The target, a KTSC domain-containing protein from Pseudomonas: MAKKSRFYRIKTRNGYGPLEDWTVPARKRSLAVAYFRTADIDVYHAEHLGQVEVNTYADPSRGVFFAATVGGADYLFEYGAPGYEWLKDLFEDQFYDAAQELDD

The starting design, an 83-residue minibinder: GSLDSPDAIFKLPLSVRITRPSGRVLHVHLPAGRTAAEIARALRRADPDLNEYSIDRLIRALVIYADQKAQGREPDLRDLLRQ

Structure prediction before any mutation:
């Protein structure tokens, strides 16, 4: 089976501060938007990017992390990044296999 | 302390754009609440080609990066490290 997740482009405004673009995995649009809903962040654009292949990696300095290529650019999702817990749940077997390798 | 200290906290989520020597762009998405030192270490882990730079050098570049983002520019961390 292909290891894929839906991805979304989310655009945020931090109060009256900088605009930020995000490319994040989520099960659906409302959950992708929810990563950024706080009192000081406004989401003003959310766009479905389709299904994107995700790779699971392990490294002693990084632990288990995920990476994807979208639109010719690479995205890295370490622990704590928006969408990390979704990917951990979605690719549970790959996650625990990678985590076991770090313990070896 | 100030944003140029290793203990300074970045209050907002941050996306750091890094063009690697191959020409490919890497985006590192970081949550709010990380220190400058934690972010610098995460960037060095994400791109091994940054291993030639000290954490202090990466912090200084990161501060400039964040300032340029606040001005509405689209900086690249590797470009800033070349300066």
């Amino acid at each position: 089976m292909a290891k894929k997740s839906r991805f979304y482009r989310i655009k945020t405004r931090n109060g009256y501060g900088p605009l930020e673009d995000w490319t994040v995995p989520a099960r659906k649009r409302s959950l992708a938007v929810a990563y950024f809903r706080t009192a000081d962040i406004d989401v003003y654009h959310a766009e479905h990017l389709g299904q994107v292949e995700v790779n699971t990696y392990a490294d002693p300095s990084r632990g288990v992390f995920f990476a994807a290529t979208v639109g010719g650019a690479d995205y890295l999702f370490e622990y704590g990044a928006p969408g990390y817990e979704w990917l951990k749940d979605l690719f549970e077997d790959q996650f625990y296999d990678a985590a076991q390798e770090l313990d070896d | 302390g100030s944003l140029d200290s290793p203990d300074a906290i970045f209050k907002l989520p941050l996306s750091v754009r890094i063009t690697r020597p191959s020409g490919r762009v890497l985006h590192v998405h970081l949550p709010a609440g990380r220190t400058a030192a934690e972010i610098a270490r995460a960037l060095r882990r994400a791109d091994p080609d940054l291993n030639e730079y000290s954490i202090d050098r990466l912090i200084r570049a990161l501060v400039i990066y964040a300032d340029q983002k606040a001005q509405g520019r689209e900086p690249d961390l590797r470009d800033l490290l070349r300066q």

The site centred on an exposed strand edge around target D74 and Y75, with target W22 alongside. The binder's second strand paired with that edge, its first strand and the preceding loop lay against W22, and its first helix reached target R62 and E78. Every structure and outcome here was computed, and none was measured. Each candidate carried substitutions in the binder and was compared with the reference, the best design up to that point.

## Candidate 1: P13I/L14T

Carrying P13I/L14T, the binder was predicted to bind far worse than the starting design. Binder P13 had rested against target W22 and I41, while L14 only grazed the target. The candidate could not be placed reliably, leaving no new contacts to inspect. Losing proline's rigidity may have loosened the loop, but either substitution could have been responsible.

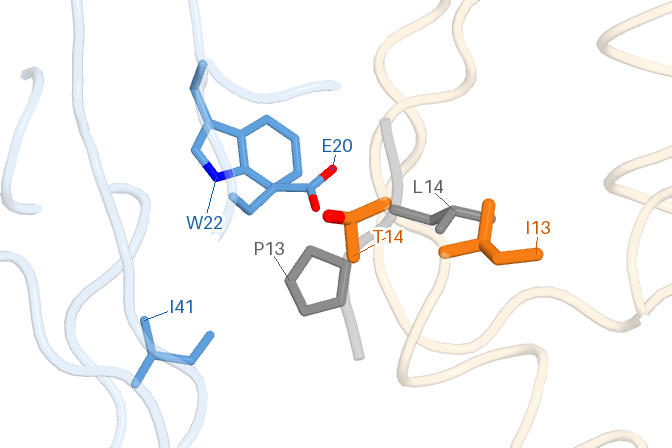
P13I/L14T laid onto the earlier pose near target E20, W22 and I41, with old side chains gray, new ones orange and target residues blue. These views use one predicted model apiece and draw its polar contacts as dashes; the discussion ignores those that don't recur across predictions.

## Candidate 2: S15Y/R45Y

With S15Y/R45Y, the complex was expected to be much less stable. Binder S15 had touched target W22 and hydrogen-bonded through its backbone to target E20, while binder R45 had formed a salt bridge with target E78. No convincing complex emerged. Crowding at position 15 and loss of charge at 45 were both plausible causes.

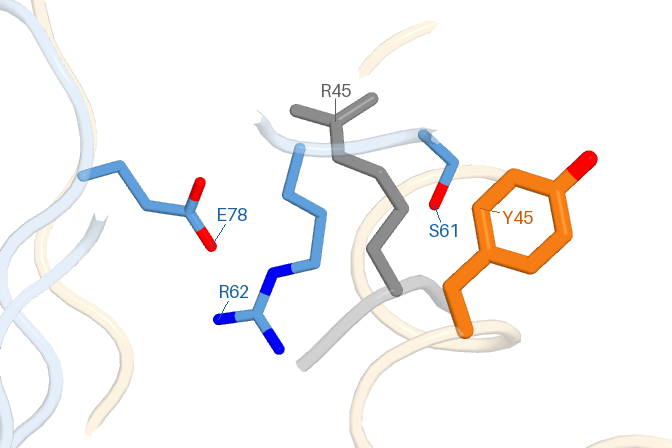
R45Y beside target S61, R62 and E78.

## Candidate 3: L26Y/P31T/A46V

Applied to the reference, L26Y/P31T/A46V strongly disfavored predicted binding. Binder L26 had lain against target D74, P31 against target G80, and A46 at the fringe of target R62 and L76. Larger side chains at 26 and 46 might have obstructed the approach, but without a dependable pose the cause stayed open.

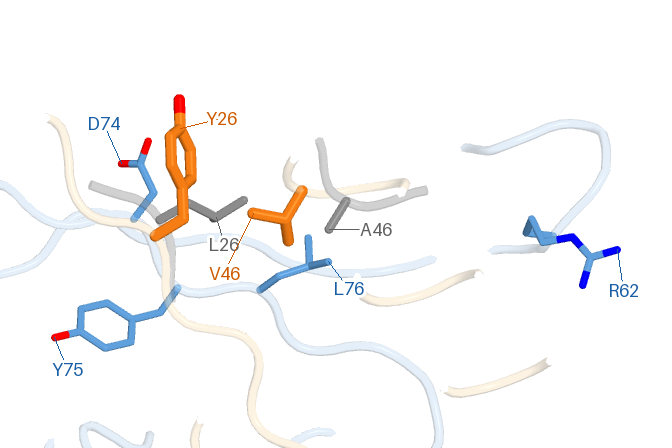
L26Y/A46V with target R62, D74, Y75 and L76.

## Candidate 4: S15N/H29Y/P31A

The sequence containing S15N/H29Y/P31A bound the target more tightly in the model and became the reference. Binder Y29 kept the histidine's contacts with target W22, T23 and Y75, gave up P82, and added packing against T23, V24 and F77. Its backbone also paired with target L76 and E78. Binder N15 hydrogen-bonded to the backbone of target D21, and A31 still met target G80.

The larger ring and extended strand pairing probably outweighed the loss of binder R45's salt bridge, although this comparison isolated none of the substitutions.

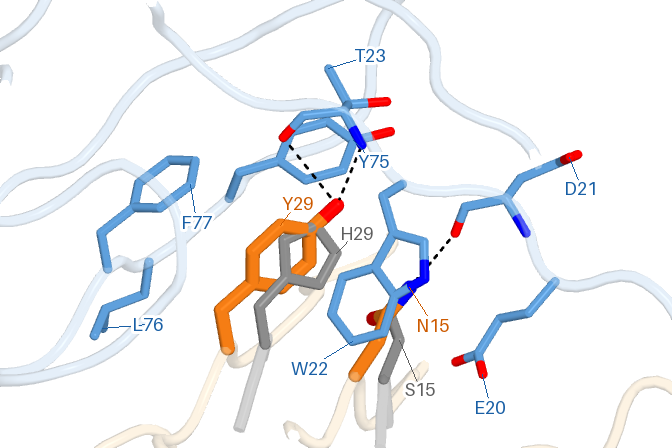
S15N/H29Y among target E20, D21, W22, T23, Y75, L76 and F77.

## Candidate 5: L14R/A31D

With L14R/A31D, the binder's computed binding fell far below that of the new reference. Binder L14 had only brushed target W22, and A31 had sat against target G80. No trustworthy pose remained. An aspartate pressed against a glycine backbone could lose water without gaining a partner, though the arginine might equally have caused trouble.

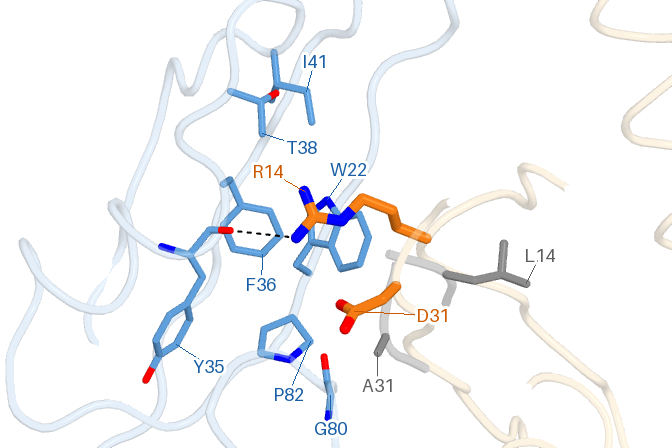
L14R/A31D near target W22, F36, I41, G80 and P82.

## Candidate 6: L12F

Once the binder acquired L12F, the modelled complex was less stable. The leucine had contacted target N14 and I41. Phenylalanine kept I41 but left N14 for target Y16 and D40, and binder K69 stopped packing against target E20. The rigid ring apparently suited this spot less well, despite reaching new neighbours.

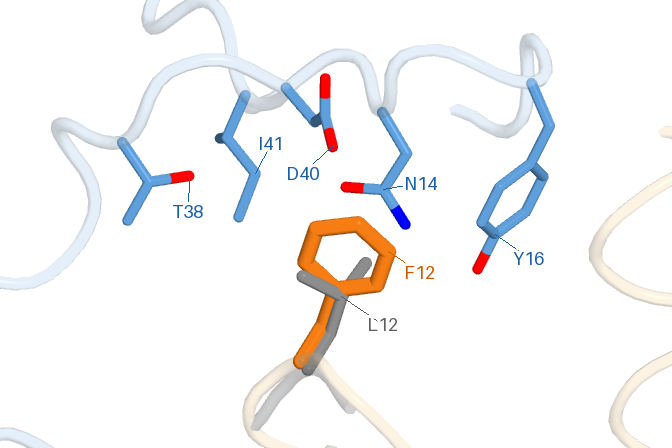
L12F with target N14, Y16, D40 and I41.

## Candidate 7: R45Y

On its own, R45Y was predicted to disfavor binding. Binder R45 had both packed against and hydrogen-bonded with target S61 and R62. Tyrosine lay against target D59 and R62 without those bonds. A flexible, positive side chain seemed the better match for this polar patch, with acidic target D59 and E78 nearby.

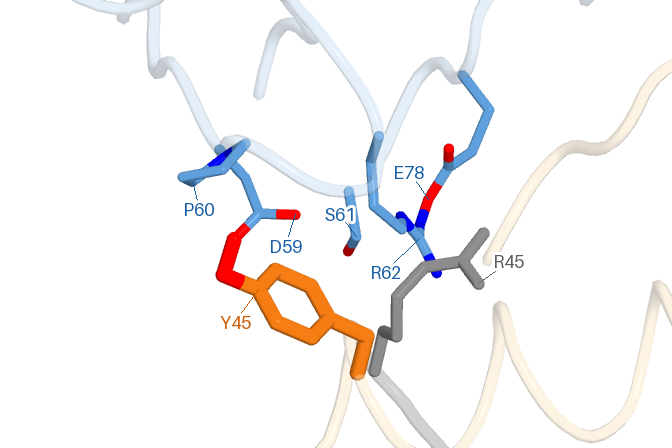
R45Y beside target D59, P60, S61, R62 and E78.

## Candidate 8: P13S/H27N/A70L

The sequence containing P13S/H27N/A70L was computed to bind much more loosely. Binder S13 lost the proline's packing against target W22 and P82. Binder N27 preserved the backbone pairing with target D74 and L76, and position 70 remained marginal to the interface. Binder Y29 also lost its packing against target T23 and V24. Weaker coverage around W22 was a likely explanation, though no single substitution could be blamed.

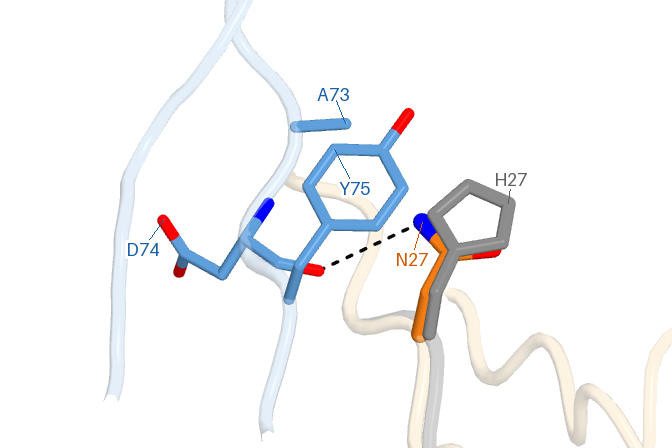
H27N with target A73, D74 and Y75.

## Candidate 9: L12Q

Carrying L12Q, the binder was predicted to bind better, and the substitution was carried forward. Glutamine kept the leucine's contact with target I41 and turned simple packing against target N14 into a hydrogen bond. Its methylene groups can lean on a nonpolar neighbour while its amide meets a polar one. Together with L12F, this suggested that engaging N14 mattered more than hydrophobic bulk.

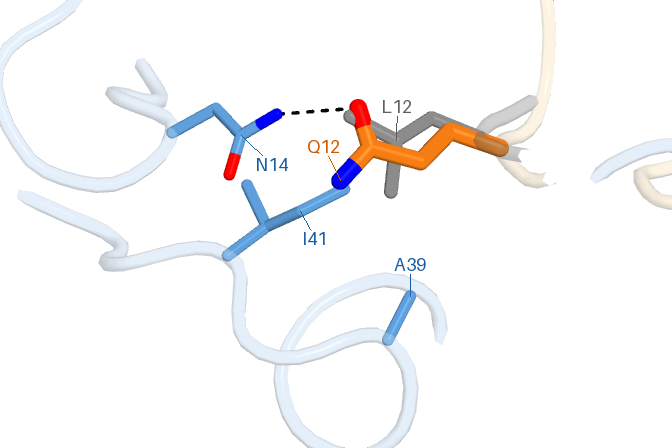
L12Q beside target N14, A39 and I41.

## Candidate 10: Y29E/L30W/E38R

With Y29E/L30W/E38R, the complex was expected to be far less stable. Binder Y29 had covered the patch around target W22, Y75 and F77, L30 had touched target E78, and E38 had no lasting partner. The candidate found no reliable placement. Putting a carboxylate on an aromatic surface was probably costly, but the other substitutions may have contributed.

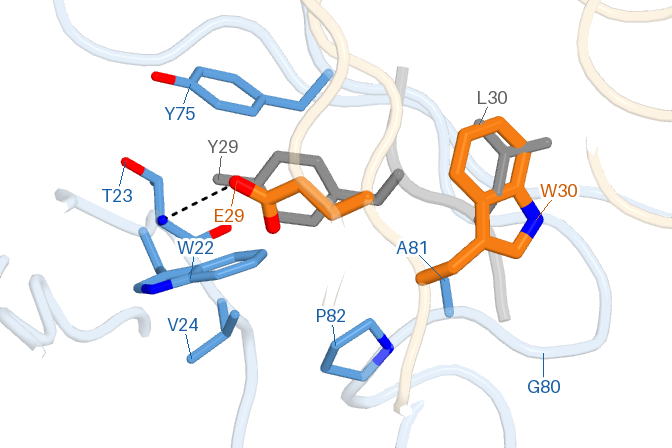
Y29E/L30W near target W22, T23, V24, Y75 and P82.

## Candidate 11: A31V

Applied to the reference, A31V sharply disfavored modelled binding. Valine still touched target G80, but binder Y29 lost its backbone bond to target L76, Q12 its packing against target I41, and P13 its contact with target P82. The branched side chain may have wedged the partners apart, showing how a small addition can disturb contacts elsewhere.

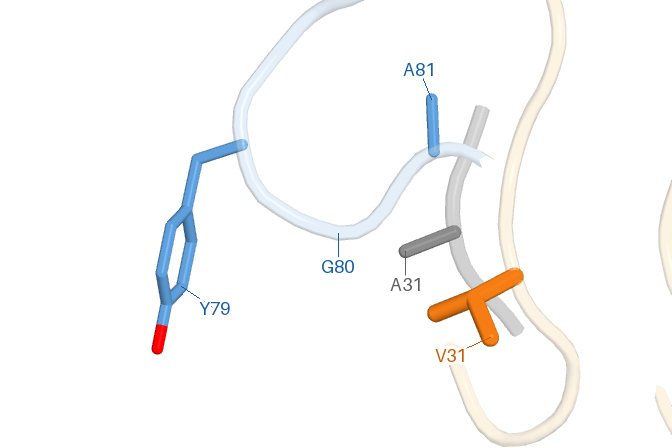
A31V against target Y79, G80 and A81.

## Candidate 12: L30H

The sequence containing L30H bound far more loosely in the prediction. Leucine had packed against target E78, which histidine scarcely reached, and binder R45 lost its packing against target R62. Even a charged residue such as glutamate has a nonpolar stem, and leucine may have fitted it better than a flat, polar ring did.

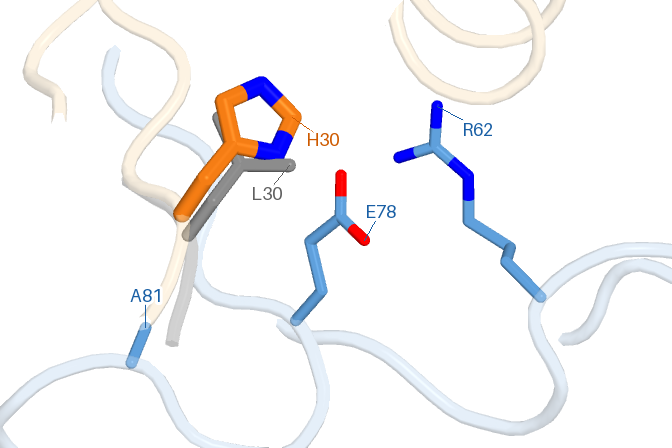
L30H with target R62, E78 and A81.

## Candidate 13: R20Y/R34E

Bearing R20Y/R34E, the binder was computed to bind far worse than the reference. Binder R20 had made a salt bridge with target D74, and R34 a hydrogen bond to the backbone of target Y79. Neither replacement held a consistent contact. Losing these polar links plausibly explained the drop, though their shares could not be separated.

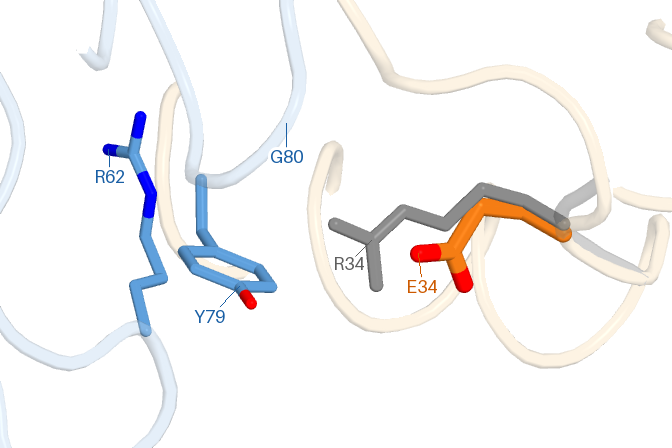
R34E near target R62, Y79 and G80.

## Candidate 14: R20N/R24K/L30K

After the binder acquired R20N/R24K/L30K, the predicted complex was much less stable. Binder R20 and R24 had both formed salt bridges with target D74, and L30 had rested on target E78. Lysines near these acidic residues might look attractive, yet no credible pose resulted. Matching charge was apparently not enough to replace the original side chains.

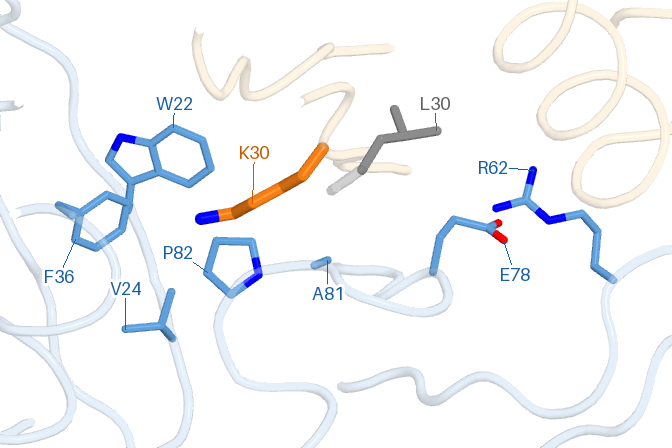
L30K laid onto the earlier pose, near target R62, E78, A81 and P82.

## Candidate 15: Y29N

Introduced alone, Y29N heavily disfavored computed binding. Asparagine retained the backbone bond to target L76 and a contact with F77, but lost target W22, T23, V24 and Y75, along with the backbone bond to E78. This isolated position 29 and supported the inference that its large ring tied the two sides of the site together.

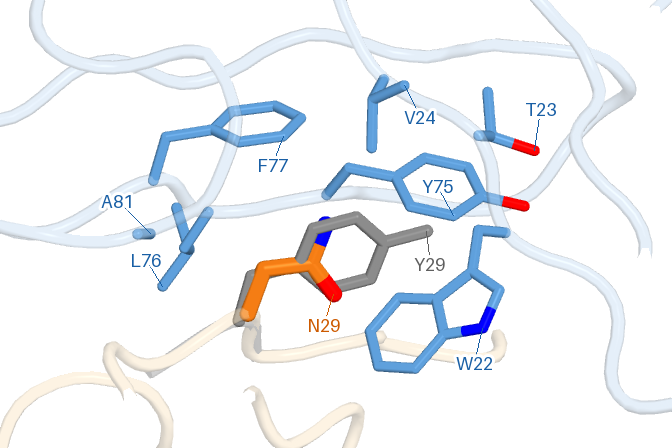
Y29N among target W22, T23, V24, Y75, L76 and F77.

## Candidate 16: L26V/H27I

The sequence containing L26V/H27I was predicted to bind more tightly and became the reference. Binder position 26 shifted its packing from target D74 to L76, while I27 kept the histidine's backbone bonds and its contact with target Y75. Binder V25 and V28 gained packing against target A73 and L76 respectively, although R20 lost its salt bridge. Valine and isoleucine are beta-branched and favor strands, so together they may have steadied the paired edge.

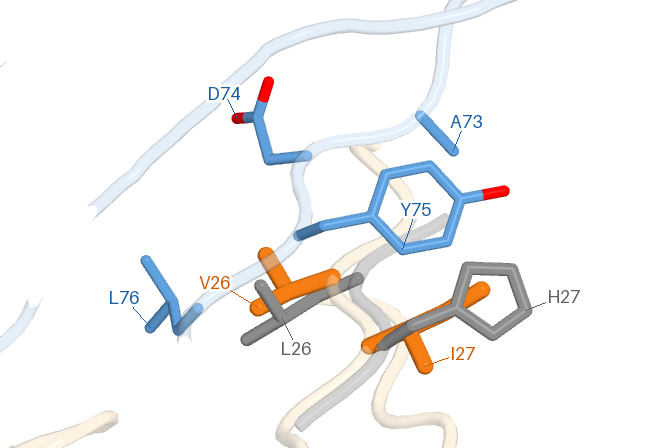
L26V/H27I along target A73, D74, Y75 and L76.

## Candidate 17: R20A

Carrying R20A, the binder was expected to bind far worse. Binder R20 by now only skimmed target L76, and alanine made no lasting contact, so direct contacts did not explain the size of the loss. Binder V28 lost its packing against target L76, as did L30 and A42 against target E78, hinting that the arginine had helped position other residues.

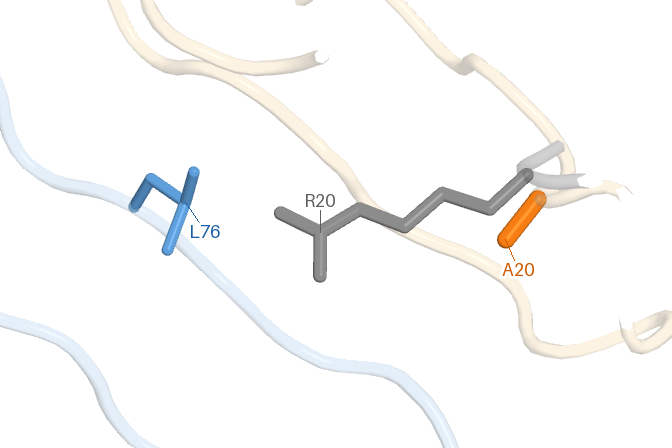
R20A near target L76.

## The resulting design

The best design overall was candidate 16: GSLDSPDAIFKQPLNVRITRPSGRVVIVYLAAGRTAAEIARALRRADPDLNEYSIDRLIRALVIYADQKAQGREPDLRDLLRQ

It combined L12Q/S15N/L26V/H27I/H29Y/P31A, had a confidently modelled interface, and was predicted to bind far better than the start.

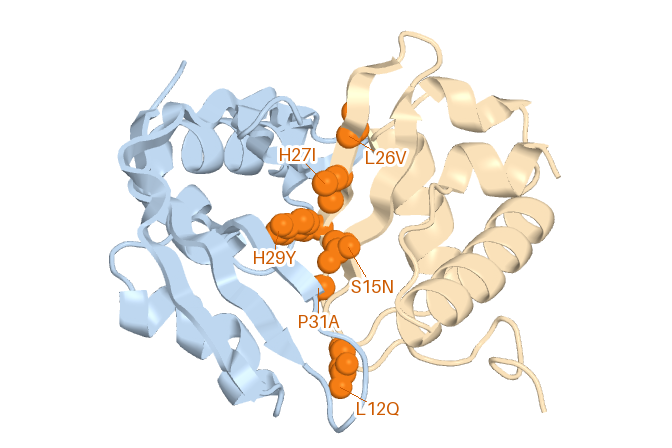
The whole final complex, with the target pale blue, the binder pale orange and side chains that differ from the start as orange spheres.

## What the predictions favored

The predictions favored a binder strand pairing with the backbone of target D74, L76 and E78. Beta-branched residues at binder positions 26 and 27 did well as a pair, and position 29 called for a large aromatic side chain, tyrosine, spanning target W22, V24, Y75 and F77. Beside it, leucine was preferred at 30 against target E78, and a small alanine at 31 against target G80.

Around that strand, the preferred binder offered glutamine at 12 to target N14 and I41, and kept arginine at 45 and at 20, despite the latter's slight contact. Binder P13 and N15 covered target W22, while R24 and R34 reached target D74 and Y79, although these positions were only ever changed in combination.

The changes to avoid were a short polar residue at binder position 29, histidine at 30, valine's extra bulk at 31, aromatic replacements at 12 or 45, and removal of the arginines flanking the paired strand.